An arginine on a β-strand stands out in this site on an ArsR/SmtB family transcription factor from Hyphomicrobiales, offering both a positive charge and a long stem to pack against. The binder is an antibody Fv. All structures and binding outcomes here come from computational prediction, not experiment.

Target sequence: MANETSPTPKQDVDGAVAIFTALADPARLRLLVHMARGEAAVSDLAVATGGRLTTVSARLRVLLSARLVARRRDGRSVLYRLADAHVLMLVSNALDHARETRRP

Starting Fv: VH: DVQLVESGGGLVQPGGSRKLSCAASGFTFSDYDMHWVRQAPEKGLEWVAYITYKGDMKYYADTVKGRFTISRDNPKNTLFLQMTSLRSEDTAMYYCARSGSGAPIPGSGMGVWGAGTTVTVSS VL: DIQLTQSPASLAVSLGQRVTISCRASESVYKYLDENLQWYQQKPGQPPKLLIYAASTLASGVPARFSGSGSGTDFSLNIHPVEEDDIAMYFCQQHNFESSTFGGGTKLEIK

The two are predicted to dock like this:
């Protein structure tokens, strides 16, 4: 870039803020960590986290709206997964950094 | 049935080119990351390339970087490997493989494999 | 790249016995919140079949006599009890998007 680099568009900054806002909740973050090992139904996530189905569903709606998760129909079930590899990298990098400031 | 079928192998001279195809059926192709893995005669397995389900990230083994290109056509349920500047050490059975879990989980391994197609590079 | 060293290269055991196959990585395979270490079985003339992923998770349809363990750099595949159907090559593998490496393989035979 000669004289002027392409600045980060305002829409990209706003989008990133929405992502970080959705991540700024321990319960939602724990759901993402669980899905780092594979897709899951709401009932599976409720069992794994000890949460109520309605509460887990509400958290998943927030994550879906922020495009941190995606869903697909598998017969009568709806399965949730991380939206893409970038979400996995983002979550894992944040947790790895937090661990580095605490031994282990 | 979940199935992957490779095609496009055959005999090719050193320095030549070849494009392999992998036809997927029995599952939603666009939900899964894909791999190419090869196995030379009497040798072990060697990973070749990886492409994410959207096709937005692609990765290659050092041995093929710059010479091979992985791509996918999600509407046609097809994975490709374009090979150029082929060498005798590229002679192998080439497998396409699907991730074990839906994207984007790297640690899920390769849960579905095709039967392979043979590429022979002979001078 | 991460190098994976398998041992032994081959072994022969009696039916019903326990087999342990080792896979050592040149550096940790823990990344993206999990151990990125897989085990595959390959019979002659067939493609590989996934047995274990994420170091210890059994793949769908794989018998419970297969198990995986380990973390960081040292991993094991255990088969107990060994059955005749287990005659095959076994490979470990790591994958983290940017790179993937297979071990050299272990040939299992039944006496």
């Amino acid at each position: 870039m000669a004289n002027e680099t392409s600045p980060t568009p305002k829409q990209d900054v706003d989008g990133a803020v929405a992502i970080f806002t959705a991540l700024a909740d321990p319960a939602r973050l724990r759901l993402l960590v669980h899905m780092a090992r594979g897709e899951a139904a709401v009932s599976d996530l409720a069992v794994a986290t000890g949460g109520r189905l309605t509460t887990v569903s509400a958290r998943l709606r927030v994550l879906l709206s922020a495009r941190l998760v995606a869903r697909r129909r598998d017969g009568r079930s709806v399965l949730y997964r991380l939206a893409d590899a970038h979400v996995l990298m983002l979550v894992s990098n944040a947790l790895d950094h937090a661990r580095e400031t605490r031994r282990p | 049935d979940v199935q992957l079928v490779e095609s496009g192998g055959g005999l090719v001279q050193p320095g030549g080119s070849r494009k392999l195809s992998c036809a997927a059926s029995g599952f939603t192709f666009s939900d899964y990351d894909m791999h190419w893995v090869r196995q030379a005669p009497e040798k072990g397995l060697e990973w070749v390339a990886y492409i994410t389900y959207k096709g937005d990230m692609k990765y290659y083994a050092d041995t093929v970087k710059g010479r091979f290109t992985i791509s996918r056509d999600n509407p046609k349920n097809t994975l490709f490997l374009q090979m150029t500047s082929l060498r005798s050490e590229d002679t192998a059975m080439y497998y396409c493989a699907r991730s074990g879990s839906g994207a984007p989980i790297p640690g899920s391994g390769m849960g579905v494999w095709g039967a392979g197609t043979t590429v022979t590079v002979s001078s | 790249d991460i190098q994976l060293t398998q041992s032994p290269a081959s072994l022969a055991v009696s039916l019903g016995q326990r087999v342990t196959i080792s896979c050592r990585a040149s550096e940790s395979v823990y990344k993206y919140l999990d151990e990125n270490l897989q085990w595959y079985q390959q019979k002659p003339g067939q493609p590989p079949k996934l047995l274990i992923y994420a170091a210890s998770t059994l793949a769908s349809g794989v018998p419970a006599r297969f198990s995986g363990s380990g973390s960081g750099t040292d991993f094991s595949l255990n088969i107990h009890p060994v059955e005749e159907d287990d005659i095959a090559m076994y490979f470990c593998q790591q994958h983290n998007f940017e790179s993937s490496t297979f071990g050299g393989g272990t040939k299992l035979e039944i006496k």

Numbering runs sequentially along each chain. Binder residues are marked heavy or light, and all others belong to the target. That arginine is R81, paired with heavy D31. Nearby, D84 pairs with heavy K54 and R37 with light D34, while light Y32, L33 and F97 cover a largely nonpolar helical surface. Each mutant is compared with the template, the best design so far.

## Mutant 1

Heavy Y53D + P104F ranks about level with the starting template, which stays. In CDR-H2, heavy 53 trades a hydrogen bond to the A83 backbone and packing on D84 for a salt bridge with R81. In CDR-H3, the phenylalanine leaves L82 but reaches R81 and A83. Gains and losses may cancel.

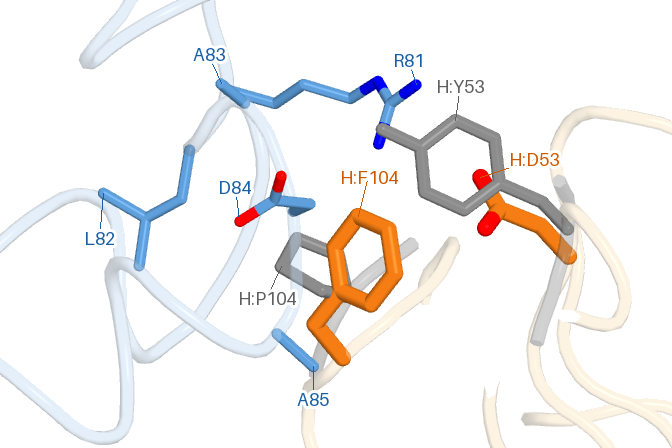
Heavy Y53D + P104F near target R81 to A85, with old side chains gray, new ones orange and target residues blue. In every panel, a dashed line is a polar contact in that particular model; the description keeps to bonds found in a majority of the models.

## Mutant 2

Light Y30N + L33Y is strongly disfavored by the calculation, and no reliable pose emerges. Within CDR-L1, light Y30 has no stable contact, whereas light L33 nestles against V33, S92 and L95. A tyrosine may be too bulky there, though either change could be responsible.

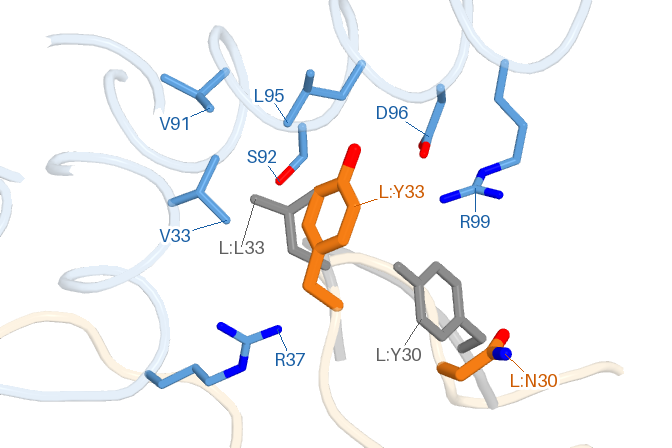
Light Y30N + L33Y with target V33, S92 and L95.

## Mutant 3

Heavy A103Y + P104G leaves the ranking essentially unchanged and is not kept. The tyrosine lies against R81, while the glycine gives up the proline's packing on L82, D84 and A85. Heavy I105 picks up L82 and L88, perhaps helping to offset the loss of the salt bridges to R81 and D84.

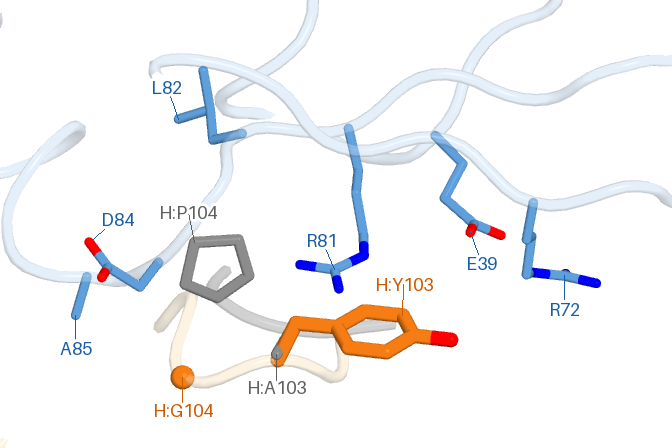
Heavy A103Y + P104G with target R81, L82, D84 and A85.

## Mutant 4

Heavy D31N + Y59R + P106Y ranks far worse, with no dependable pose. Asparagine removes the charge that pairs with R81, arginine replaces a tyrosine that only grazes M89, and a large ring replaces the proline resting on L88. Their effects cannot be separated.

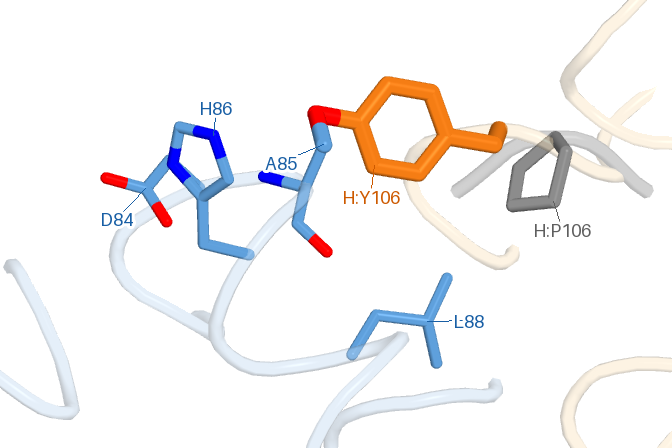
Heavy P106Y with target A85 and L88.

## Mutant 5

Heavy G102T + I105Y is predicted to bind better and becomes the template. Where glycine hardly reaches E39, threonine packs against it and forms a hydrogen bond. Heavy 105 shifts from A36 and R37 to R37 and G38, where the absence of a glycine side chain plausibly lets a flat ring lie close.

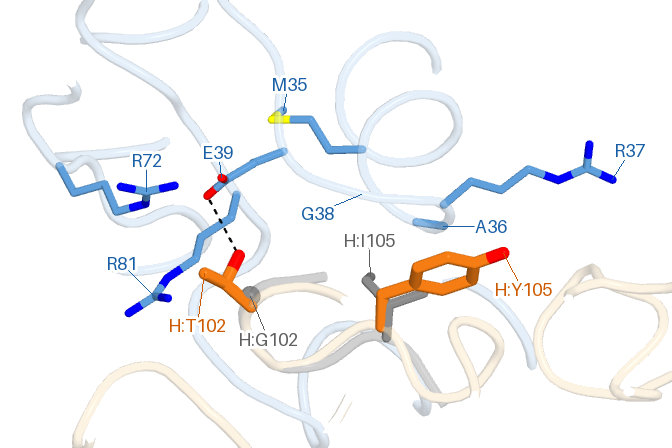
Heavy G102T + I105Y with target A36, R37, G38 and E39.

## Mutant 6

The calculation disfavors heavy D31E + P104E + Y105R. The longer acid at heavy 31 loses the R81 salt bridge, and heavy E104 fails to reproduce the proline's packing. The arginine hydrogen-bonds to the R37 backbone but leaves G38, and heavy P106 comes off L88. Charged side chains seem poor substitutes for these close fits.

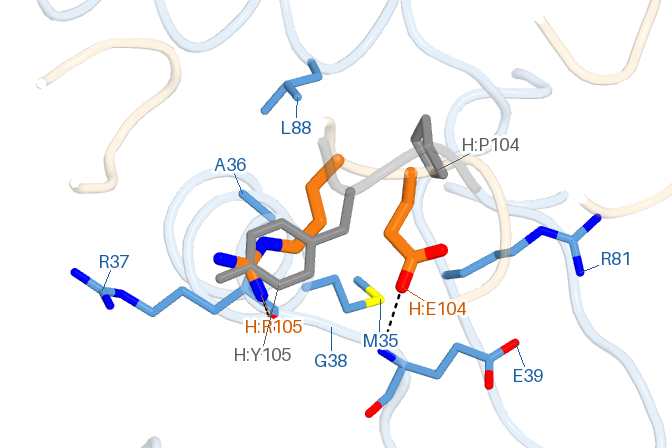
Heavy P104E + Y105R with target R37, G38, R81 and L88.

## Mutant 7

Heavy D56T + light D34L ranks worse. Heavy 56 loses only a faint contact with H86. The leucine still lies against R37 but cannot form the aspartate's salt bridge, so losing a polar partner for this part of the target may be the cost.

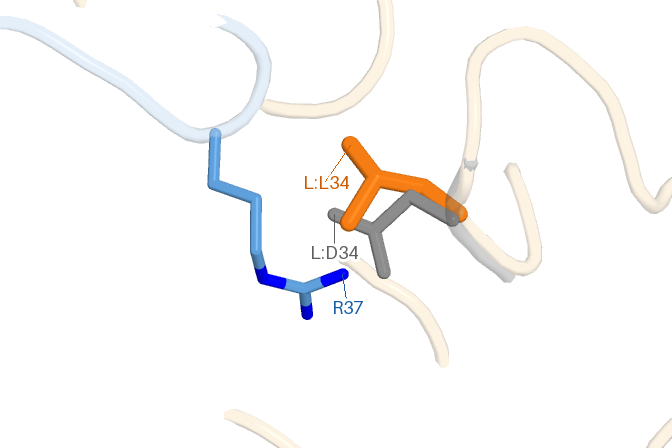
Light D34L beside target R37.

## Mutant 8

With heavy D56E + light L33N, the ranking hardly moves and the template stays. The glutamate brings a like charge near D84, and the asparagine gives up packing on S92 and L95 and a backbone hydrogen bond to R37. Heavy Y105 gains M35, but the contacts do not really explain the tie.

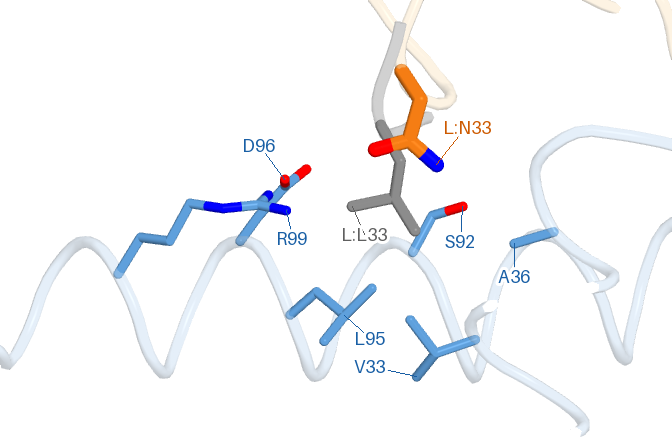
Light L33N with target A36, S92 and L95.

## Mutant 9

Heavy D56S + P106Y + light D34Q is predicted to bind worse, and its placement is uncertain. The changes affect the faint H86 contact, the proline on L88 and the R37 salt bridge. Heavy P106Y also appears in mutant 4, suggesting, without proving, that a tyrosine fits poorly here.

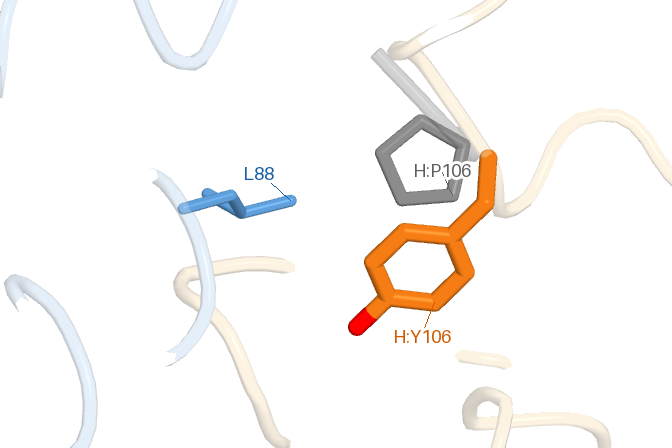
Heavy P106Y beside target L88.

## Mutant 10

Heavy M57F + P104G ranks far worse and yields no trustworthy pose. The template's methionine lies across H86 and M89, and its proline covers L82, D84 and A85. Since mutant 3 tolerates the glycine, suspicion falls on exchanging flexible methionine for a rigid ring, although the surrounding sequences differ.

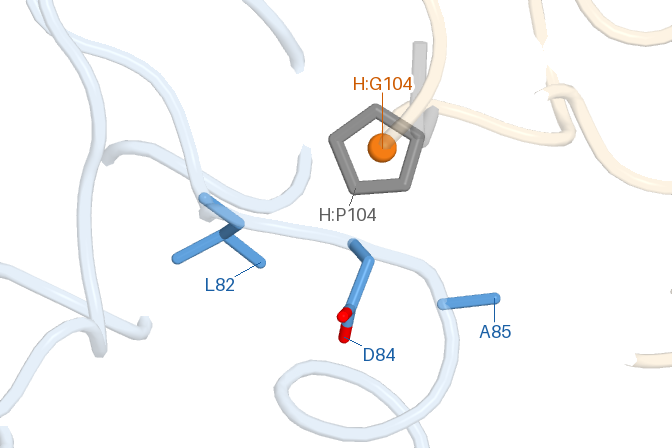
Heavy P104G with target L82, D84 and A85.

## Mutant 11

Heavy Y53D + T102P + light D34Q is favored by the calculation and becomes the template. The proline loses the hydrogen bond to E39 but packs on E39, R72 and R81. Next door, heavy A103 gains a backbone hydrogen bond to R81, and heavy Y105 reaches M35. Heavy D53 has no lasting contact and light Q34 only brushes A36 and R37, so a better-seated CDR-H3 may outweigh the losses at both positions.

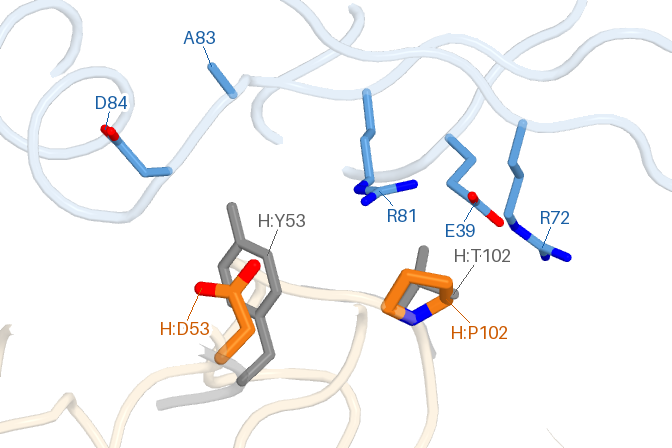
Heavy Y53D + T102P with target E39, R72, R81, A83 and D84.

## Mutant 12

Heavy Y105P + light L33R ranks worse. The template's tyrosine spans M35 through G38, touches R81, and hydrogen-bonds to the backbones of M35 and L82; proline retains only R37. The new arginine keeps L95 but brings positive charge near R37. Heavy A103 also loses its hydrogen bond, and new R81 contacts from heavy D31 and D53 apparently cannot compensate.

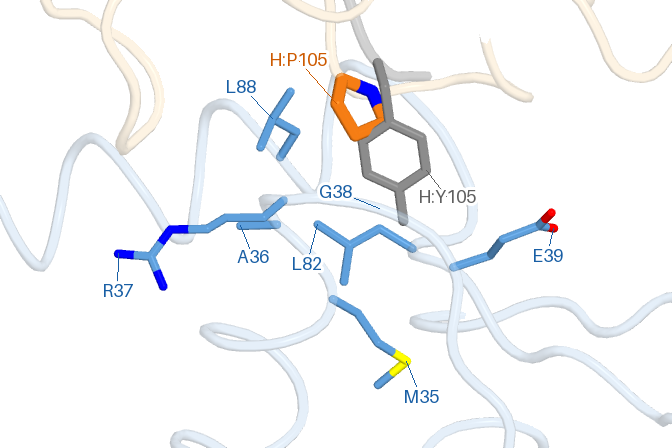
Heavy Y105P with target M35 to G38 and L82.

## Mutant 13

Heavy D56S + Y105W is disfavored by the calculation. The serine gives up a marginal H86 contact. Tryptophan keeps R37 and G38 but loses the tyrosine's other contacts, and heavy K54 ends up near the like-charged R81. The larger ring may seat the binder less well, even though light Q34 gains a hydrogen bond to the A36 backbone.

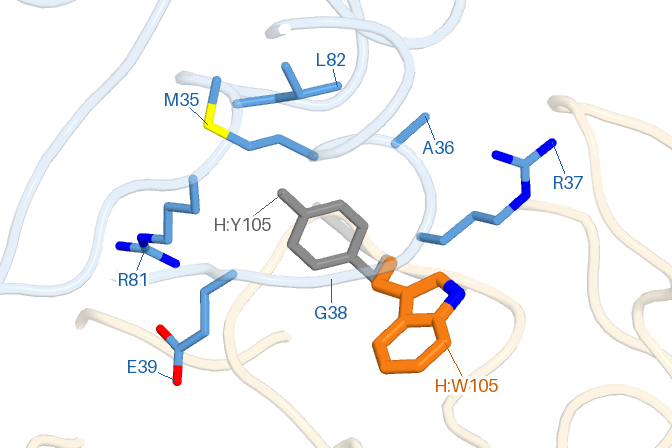
Heavy Y105W with target M35, R37, G38 and L82.

## Mutant 14

Heavy Y59S + Y105F is predicted to bind better and becomes the template. Heavy 59 has no stable contact before or after. Like tryptophan, phenylalanine keeps only R37 and G38, so the tyrosine's hydrogen bonds appear dispensable. Heavy P102 leaves R72, but heavy D31 gains packing on R81, heavy P104 on L88 and light L33 on V33. The smaller ring may let the whole interface settle, though the serine could contribute.

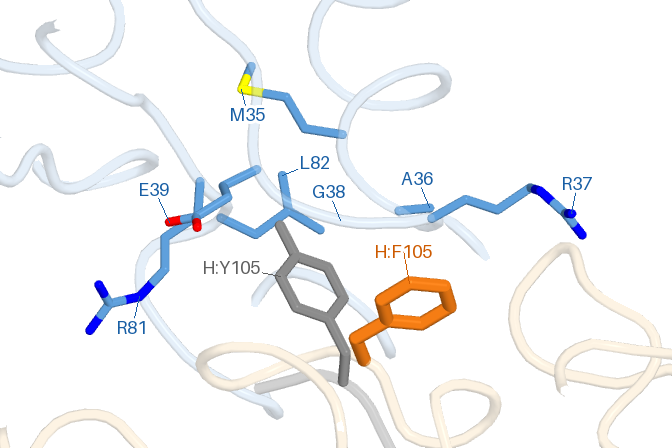
Heavy Y105F with target M35, R37, G38 and L82.

## Mutant 15

Heavy P102H + light Y32F + F97I ranks worse. Histidine adds a hydrogen bond to E39 and reaches R72, but the light chain loses ground. Light 32 no longer makes its backbone hydrogen bond to S92, and light L33 slips off A36 and S92. In CDR-L3, isoleucine merely skims A85 where phenylalanine covers A85, L88 and M89. Poorer coverage of this helix is a likely cause.

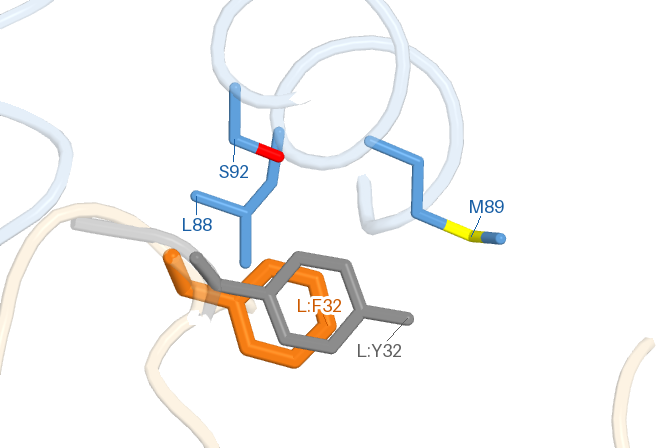
Light Y32F with target L88, M89 and S92.

## Mutant 16

Heavy P102F + F105I is predicted to bind far worse. Both new residues keep the old contacts, adding R72 and A36 respectively. However, the hydrogen bonds from heavy A103 to R81 and light Q34 to A36 disappear, as does heavy P104's packing on L88. Loop shape may matter more than extra local contact.

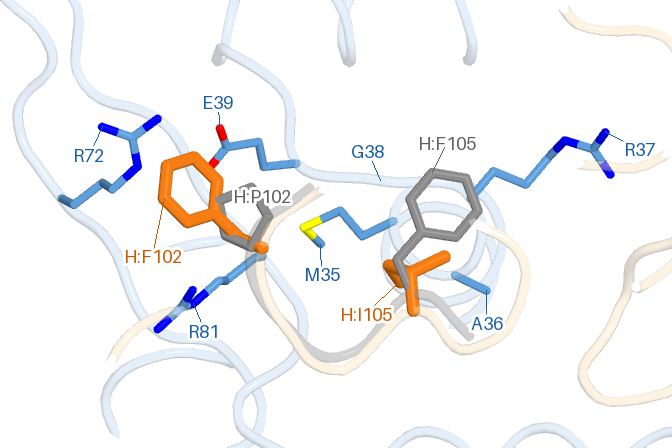
Heavy P102F + F105I with target R37, G38, E39, R72 and R81.

## What the target wants

The best design is mutant 14, which ranks far better than the start and has a confidently predicted interface. It carries heavy Y53D + Y59S + G102P + I105F and light D34Q.

Final Fv: VH: DVQLVESGGGLVQPGGSRKLSCAASGFTFSDYDMHWVRQAPEKGLEWVAYITDKGDMKSYADTVKGRFTISRDNPKNTLFLQMTSLRSEDTAMYYCARSGSPAPFPGSGMGVWGAGTTVTVSS VL: DIQLTQSPASLAVSLGQRVTISCRASESVYKYLQENLQWYQQKPGQPPKLLIYAASTLASGVPARFSGSGSGTDFSLNIHPVEEDDIAMYFCQQHNFESSTFGGGTKLEIK

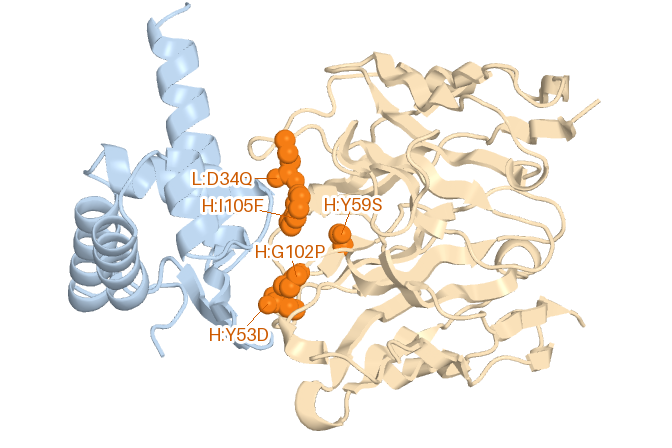
The whole final complex, with the target pale blue, the binder pale orange and side chains that differ from the start as orange spheres.

The predictions favor a compact, proline-rich CDR-H3: heavy P102 against E39 and R81, heavy A103 hydrogen-bonding to R81 through the backbone, heavy P104 and P106 on L88, and heavy F105 over R37 and G38. Heavy D31 and K54 supply opposite charges for R81 and D84. The helical surface takes hydrophobic side chains, with heavy M57 and light Y32 and F97 around M89, and light L33 by V33 and L95. Beside R37, neutral but polar light Q34 suffices.

Because changes always come in groups, the cautions are tentative. The calculation disfavors mutants with tyrosine at heavy 106, a ring at heavy 57, tyrosine or arginine at light 33, leucine at light 34 or isoleucine at light 97. At heavy 105, it favors a single aromatic ring over charged, aliphatic or larger replacements.